# Mutations in a minibinder against a Romboutsia HNH motif protein

The target was an HNH endonuclease signature motif containing protein from Romboutsia, possibly a single domain of it.

Target sequence: MIIISLVSCNYCGKLHKRGTKCNSKPKVKRNKDYDKIYNSYRWQQLRDSVKKESMYFCQVCCRLEGIVVPNYSDEVHHVVPITEDISRAYDRDNLLPLCTMHHDEIHLNKLNSIKKIEEHFKINFKEENRFLK

Starting binder sequence: QDELLDEMLRAVRGNSEARRLIRRRRRSISPAEYERAREGFEALKERLRRMRRRRRGYVAAAILWIVNKYFRARQ

Computed backbone of the complex, before any changes:
């Protein structure tokens, strides 16, 4: 008897021959393109530069009232997501250093422009904070 | 007051620019602002304990934020 290798499919739950294409597999677009960006030396250098330029502060924290000390910028967020406009993946004007809390809030509320972020938090990114030096 | 600034100077040991900027400050504006600075530094120390990596640039920037906000410049 020839033993055929069957594996459980992560998408439909049925057993398939190993390597079989499943019709229930969702279309995955541009994941490789996004991984290439985030893993690139160019991105890593840009991300580190943007964080350092902002003194490693979450840019929302440092503009909120009542902040005693801003949080560390855990993430460098693409304001217009790369899934919406990949041509801005390396655009410094599209990059916003954020702590995890504000990053997650921006994602949850789908705030995909500077204006939306400013309106949501009631802040103005054009204001310089003299305490950022 | 000197005690808090001395603690902050120790926290940025090895960062000569940050230490220079801190030494340009003498005292807080008021007792209430001094307490806020102390609370901020304690909160910062707690955040640093939770971080997996030392973030020396952030530490210096955060301490300077507290100092610039709550301490007077030297005349």
């Amino acid at each position: 008897m020839i033993i055929i290798s069957l594996v459980s499919c992560n998408y439909c739950g049925k057993l398939h021959k190993r390597g079989t294409k499943c019709n229930s597999k969702p279309k995955v677009k541009r994941n490789k393109d996004y991984d290439k960006i985030y893993n690139s030396y160019r991105w890593q250098q840009l991300r580190d530069s943007v964080k350092k330029e902002s003194m490693y502060f979450c840019q929302v924290c440092c503009r909120l009232e009542g902040i005693v000390v801003p949080n560390y910028s855990d993430e460098v967020h693409h304001v217009v997501p790369i899934t919406e406009d990949i041509s801005r993946a390396y655009d410094r004007d599209n990059l916003l250093p954020l702590c995890t809390m504000h990053h997650d809030e921006i994602h949850l509320n789908k705030l995909n422009s500077i204006k939306k972020i400013e309106e949501h938090f009631k802040i103005n990114f054009k204001e310089e904070n003299r305490f950022l030096k | 007051q000197d005690e808090l600034l001395d603690e902050m100077l120790r926290a940025v040991r090895g960062n000569s620019e940050a230490r220079r900027l801190i030494r340009r400050r003498r005292r807080s504006i008021s007792p209430a602002e001094y307490e806020r600075a102390r609370e901020g530094f304690e909160a910062l120390k707690e955040r640093l304990r939770r971080m997996r990596r030392r973030r020396r640039g952030y530490v210096a920037a955060a301490i300077l934020w507290i100092v610039n906000k709550y301490f007077r410049a030297r005349q």

All structures and outcomes here were computed by structure prediction, without experimental checks.

## The surface around target Tyr72 and Phe131

The first variant combined Arg47Val, Arg55Gln and Tyr58Ser. Binder Arg47 had hydrogen-bonded to the backbone of target Val69, and binder Arg55 had rested on target Tyr72. Tyr58, in the binder's fourth helix, had packed against target Tyr56, Phe57, Asn71 and Tyr72 and hydrogen-bonded to the Pro70 backbone. The predicted interaction lost much of the starting design's strength. No reliable pose emerged, perhaps because serine could not replace so broad a contact.

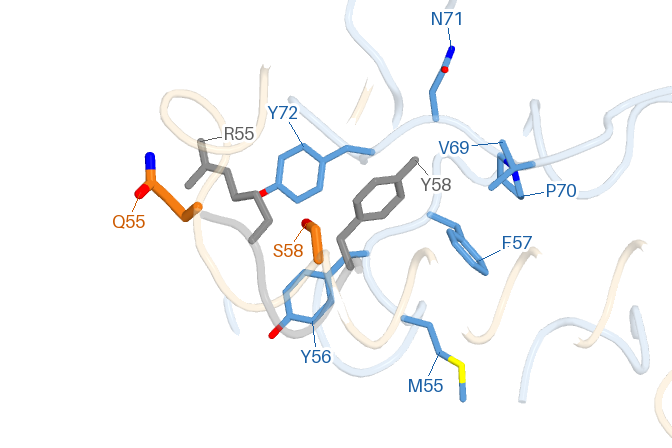
Tyr58Ser and Arg55Gln overlaid on the earlier pose near target Tyr56, Phe57 and Tyr72, with old side chains gray, new ones orange and target residues blue. In every panel, a dashed line is a polar contact in that particular model; the text goes by what most predictions agree on, which may be fewer bonds.

Tyr58Arg, Leu64His and Asn68Phe replaced the same tyrosine, a leucine without steady target contact, and an asparagine lying against target Phe131. The mutations severely compromised predicted affinity. The binder's placement became uncertain, possibly because a flexible, charged arginine suited the aromatic patch poorly.

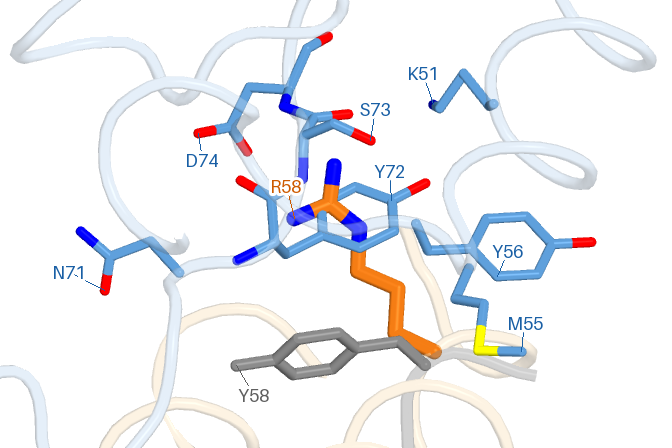
Tyr58Arg overlaid on the earlier pose near target Tyr56, Asn71 and Tyr72.

Ala62Ile and Lys69Leu came next. Binder Ala62 had grazed target Phe57 and Val69, while binder Lys69 had packed against target Phe131 and hydrogen-bonded to the Ile67 backbone. Carrying both, the modelled complex appeared far less stable. It had no dependable pose: isoleucine may have crowded the interface, and leucine could not supply lysine's hydrogen bond.

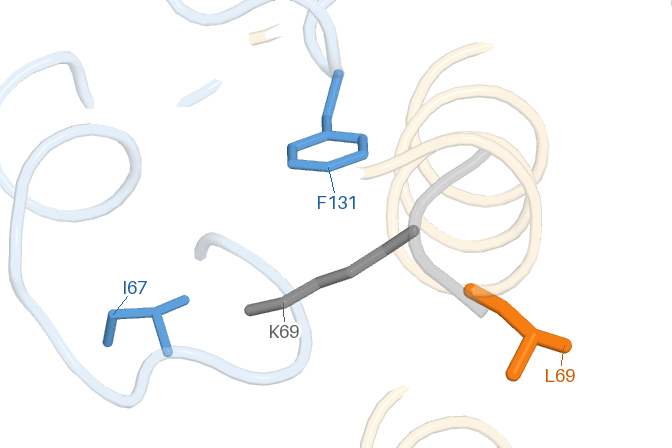
Lys69Leu overlaid on the earlier pose beside target Ile67 and Phe131.

## Target Val68 to Asn71 and the Met55 side

Gly40Ala and Arg47Lys altered the binder's third helix, where Gly40 had brushed target Val68 and Val69 and Arg47 had bonded to the Val69 backbone. With these mutations, the binder was predicted to bind better, and this became the working design. Lys47 packed against target Val69 and hydrogen-bonded to Asn71. Ala40 remained a glancing contact, and binder Trp65 lost touch with target Leu132. Lysine's fit or alanine's greater helix preference could have explained the gain.

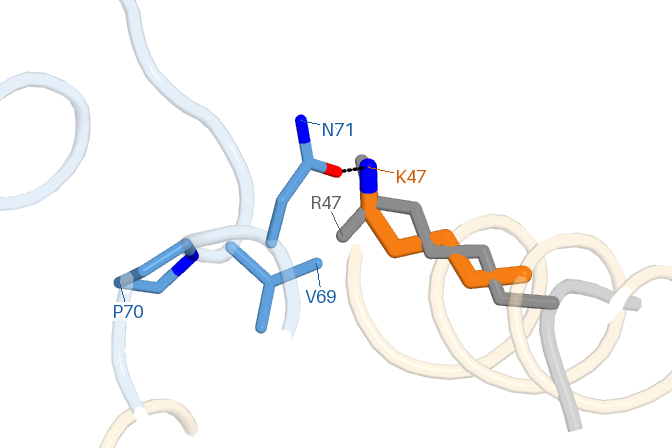
Arg47Lys beside target Val69, Pro70 and Asn71.

Ala61Asn, Trp65Tyr and Arg72Tyr followed. Binder Ala61 had touched target Met55 and Phe57. Trp65 had covered target Phe57, Cys62, Pro70 and Phe131 and bonded to the Val68 backbone, while binder Arg72 had no steady partner. The predicted effect was stronger binding, and all three mutations joined the working design. Asn61 kept alanine's contacts and added a hydrogen bond to the target Met55 backbone. Tyr65 gave up tryptophan's bond and packed against target Val69, Pro70, Phe131 and Leu132, while binder Tyr72 stayed free. The new bond or the shifted ring may have helped, but neither was isolated.

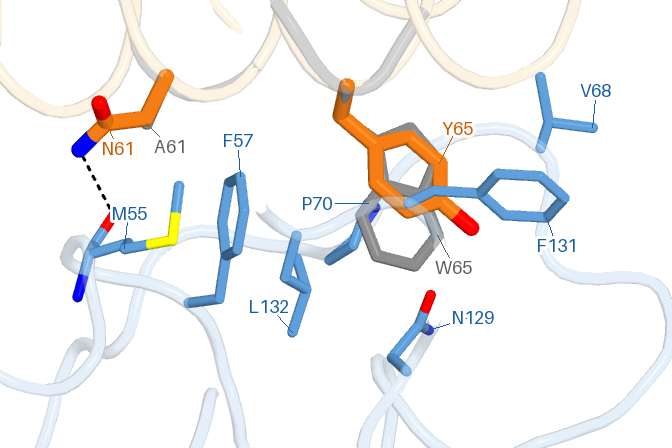
Trp65Tyr and Ala61Asn among target Met55, Phe57, Pro70, Phe131 and Leu132.

Ala40Ser and Tyr58Leu changed the light contact with target Val68 and Val69 and the ring beside target Tyr56 and Phe57. Once they were made, the predicted interaction was badly undermined. No convincing pose remained, suggesting that leucine's hydrophobicity might not substitute for a flat ring.

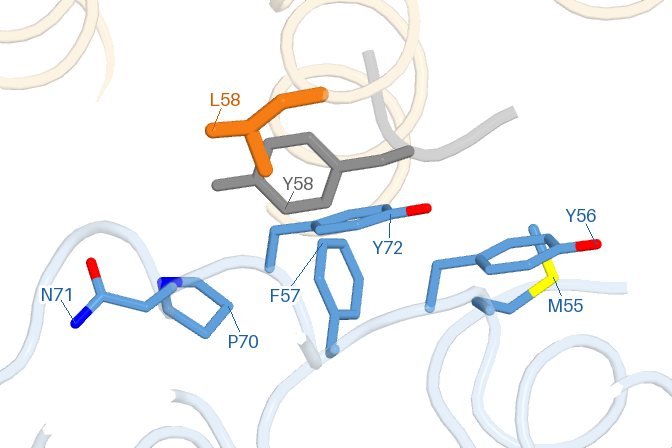
Tyr58Leu near target Tyr56, Phe57 and Tyr72.

Ala40Ile and Asn61Leu replaced that same alanine and the asparagine bonded to target Met55. The modelled interaction lost considerable strength against the working design, and the pose was unresolved. Losing the hydrogen bond seemed an insufficient explanation, since the starting alanine had lacked it too. Isoleucine may have been too bulky beside the target valines.

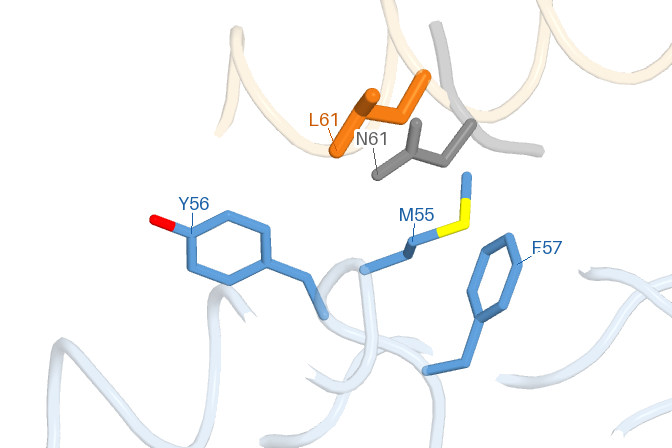
Asn61Leu beside target Met55, Tyr56 and Phe57.

## The aromatic patch and its edges

Met51Ile and Arg55Lys changed binder loop residues that lay against target Tyr72, with the arginine also hydrogen-bonding to it. The mutations spared predicted affinity but were not carried forward. Both new side chains still packed against the ring, and the lost hydrogen bond apparently mattered little.

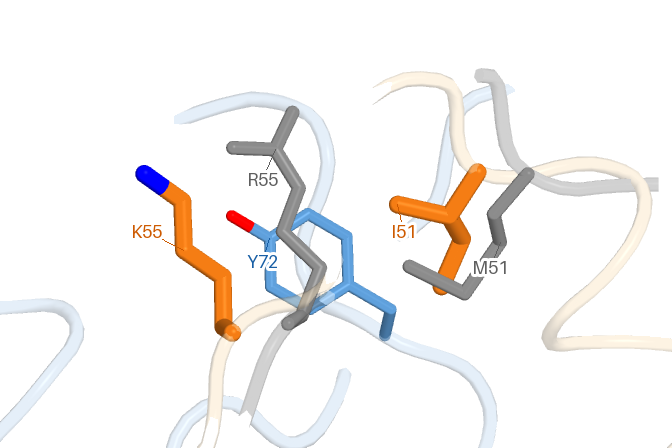
Arg55Lys and Met51Ile beside target Tyr72.

Lys47Met and Tyr58Ala removed the binder amine bonded to target Asn71 and the ring packed against that same residue and its neighbors. Carrying them, the predicted complex appeared much less stable than the working design. It lacked a trustworthy pose, plausibly because both polar anchoring and extensive packing had gone.

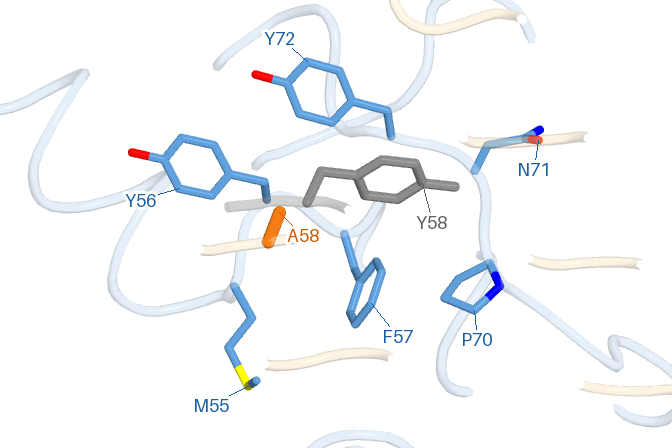
Tyr58Ala near target Phe57, Pro70 and Asn71.

Gln1Met, Gly57Pro and Asn68Gln came together. Binder Gln1 had no lasting contact, Gly57 had skimmed target Tyr56, and Asn68 had packed against target Phe131 and, in the working design, bonded to its backbone. The binder was predicted to bind about equally well, so the working design stood. Met1 stayed free, Pro57 packed against target Tyr56, and the longer Gln68 packed against and bonded to the backbone of both target Phe131 and Leu132. Why the added contacts brought no gain was unclear.

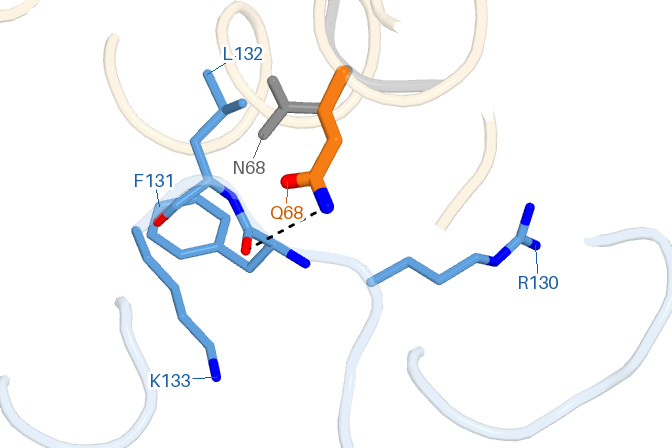
Asn68Gln beside target Phe131 and Leu132.

Tyr58Pro, Ala62Val and Ala73Phe replaced the binder's aromatic anchor, the alanine near target Phe57 and Val69, and a loop alanine with no steady contact. The computed effect was far weaker binding. The binder could not be placed reliably: proline removed the aromatic ring, and valine may have crowded the helix face.

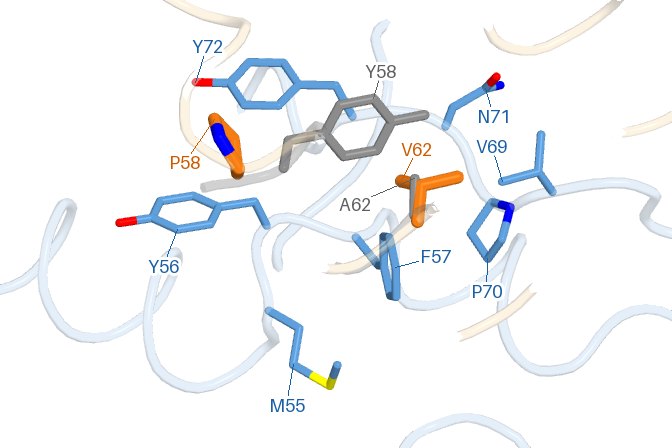
Tyr58Pro and Ala62Val overlaid on the earlier pose near target Tyr56, Phe57 and Val69.

Lys47Arg and Tyr58Phe restored the original arginine beside target Val69 and Asn71 and removed the hydroxyl bonded to target Pro70. Once they were made, the predicted interaction was sharply undermined. Phe58 kept the ring's packing without the bond. Arg47 kept lysine's contacts and added bonds to the target Val69 and Pro70 backbone, while binder Asn68 lost its hold on target Phe131. That distant loss may have contributed, but the contacts did not explain so large a drop.

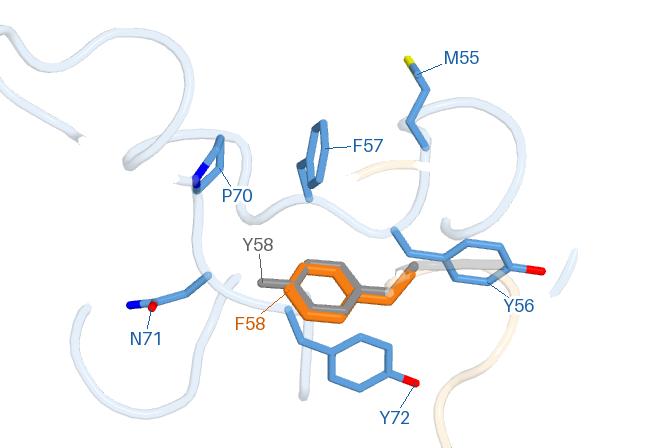
Tyr58Phe among target Tyr56, Phe57, Pro70 and Tyr72.

## Target Phe57 and the neighboring valines

Asn61Trp and Tyr65Arg replaced the binder residue bonded to target Met55 and the ring spanning target Val69, Pro70, Phe131 and Leu132. The modelled interaction kept roughly the strength of the working design, which was retained. Trp61 packed against target Met55 and Phe57 without the bond. Arg65 lay against target Phe57 and Pro70 and hydrogen-bonded to Asn129 and the Val68 backbone. Binder Ala40, Leu44 and Ile66 gained packing on the target valines, while binder Lys69 lost its bond to target Ile67. Gains and losses probably balanced.

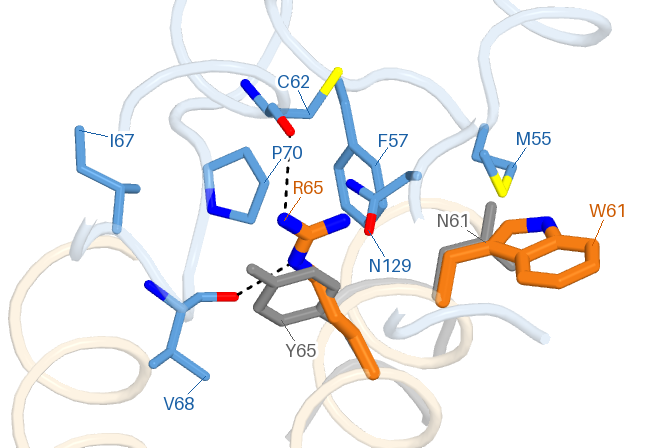
Tyr65Arg and Asn61Trp near target Met55, Phe57, Val68 and Asn129.

Gly57Tyr, Asn61Leu and Ala62Tyr changed binder residues near target Tyr56, Met55 and Phe57, respectively. The mutations greatly compromised predicted affinity, leaving no credible pose. Since position 61 had accommodated tryptophan, crowding at 62 or 57 seemed likelier than simple excess bulk at 61.

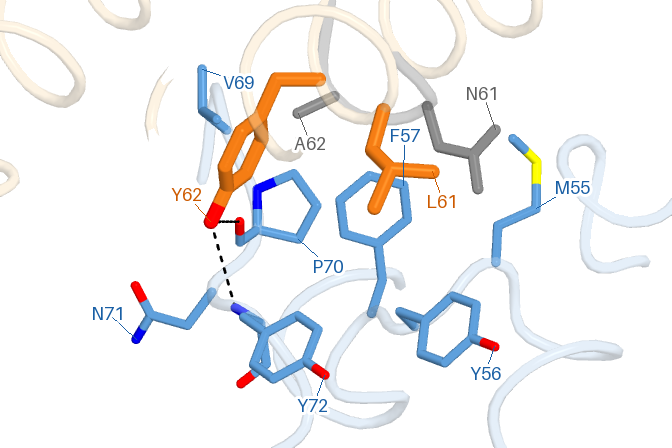
Ala62Tyr and Asn61Leu near target Met55, Phe57 and Val69.

Arg55Trp and Tyr58Leu replaced binder residues that both leaned on target Tyr72. Carrying them, the computed complex appeared far less stable. Its pose was again uncertain, consistent with a need for a ring at 58, although tryptophan could have contributed.

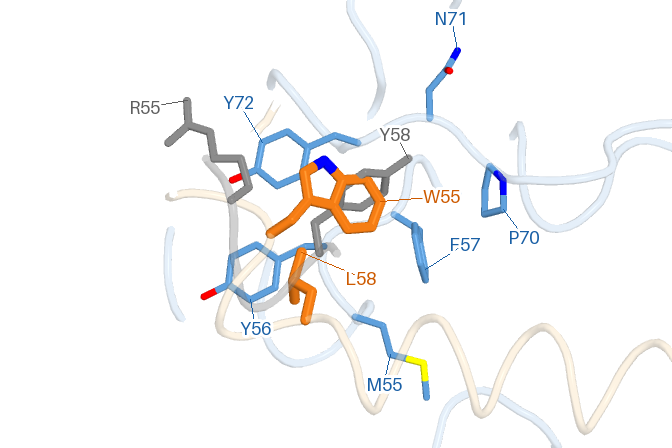
Tyr58Leu and Arg55Trp near target Tyr56, Phe57 and Tyr72.

Ala43Phe and Tyr58Phe changed a third-helix alanine that just reached target Val68 and the tyrosine bonded to target Pro70. The binder was predicted to bind about equally well, and neither mutation was kept. Phe43 packed against target Val68 and Val69, and Phe58 retained the ring contacts. The hydroxyl was evidently dispensable here, perhaps because the new packing compensated.

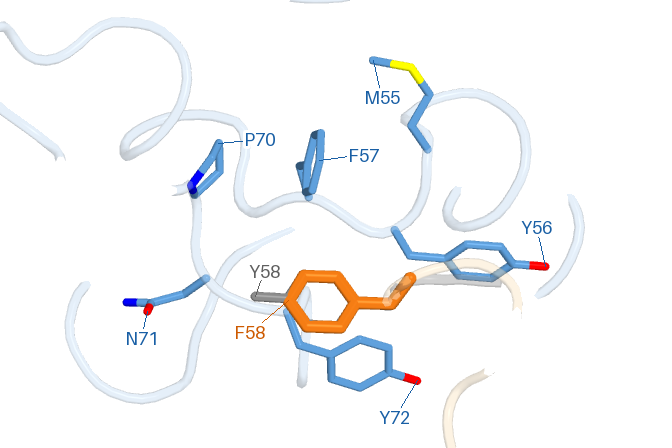
Tyr58Phe beside target Phe57, Pro70, Asn71 and Tyr72.

## The interface as a whole

The best design carried Gly40Ala, Arg47Lys, Ala61Asn, Trp65Tyr and Arg72Tyr. It had a confidently modelled interface and was predicted to bind better than the start.

Final binder sequence: QDELLDEMLRAVRGNSEARRLIRRRRRSISPAEYERAREAFEALKEKLRRMRRRRRGYVANAILYIVNKYFYARQ

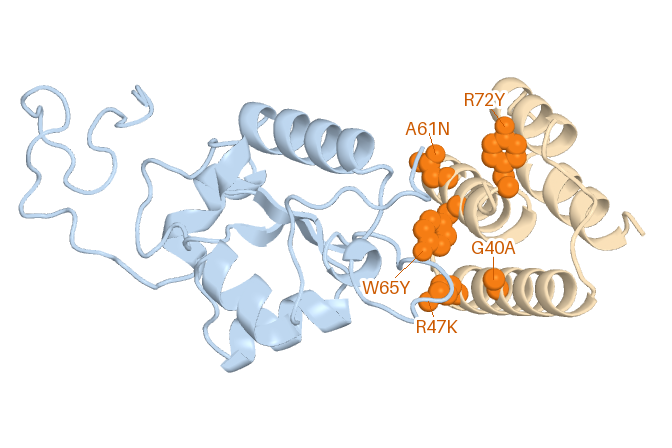
The final complex, with the target pale blue, the binder pale orange and side chains differing from the start as orange spheres.

The predictions favored, above all, an aromatic ring at binder position 58, preferably tyrosine, against target Tyr56, Phe57, Asn71 and Tyr72. They also favored lysine at binder 47 for target Val69 and Asn71, an amide at 68 and lysine at 69 beside target Phe131, and side chains at 51 and 55 able to pack against target Tyr72. Asparagine at binder 61 and tyrosine at 65 served well, though the tryptophan and arginine pair did about as well.

The predictions argued against non-aromatic residues at binder 58, anything larger than alanine at 40 or 62, and leucine at 61. Each accompanied a lost pose whenever tried, but always alongside other mutations, so the individual blame remained an inference.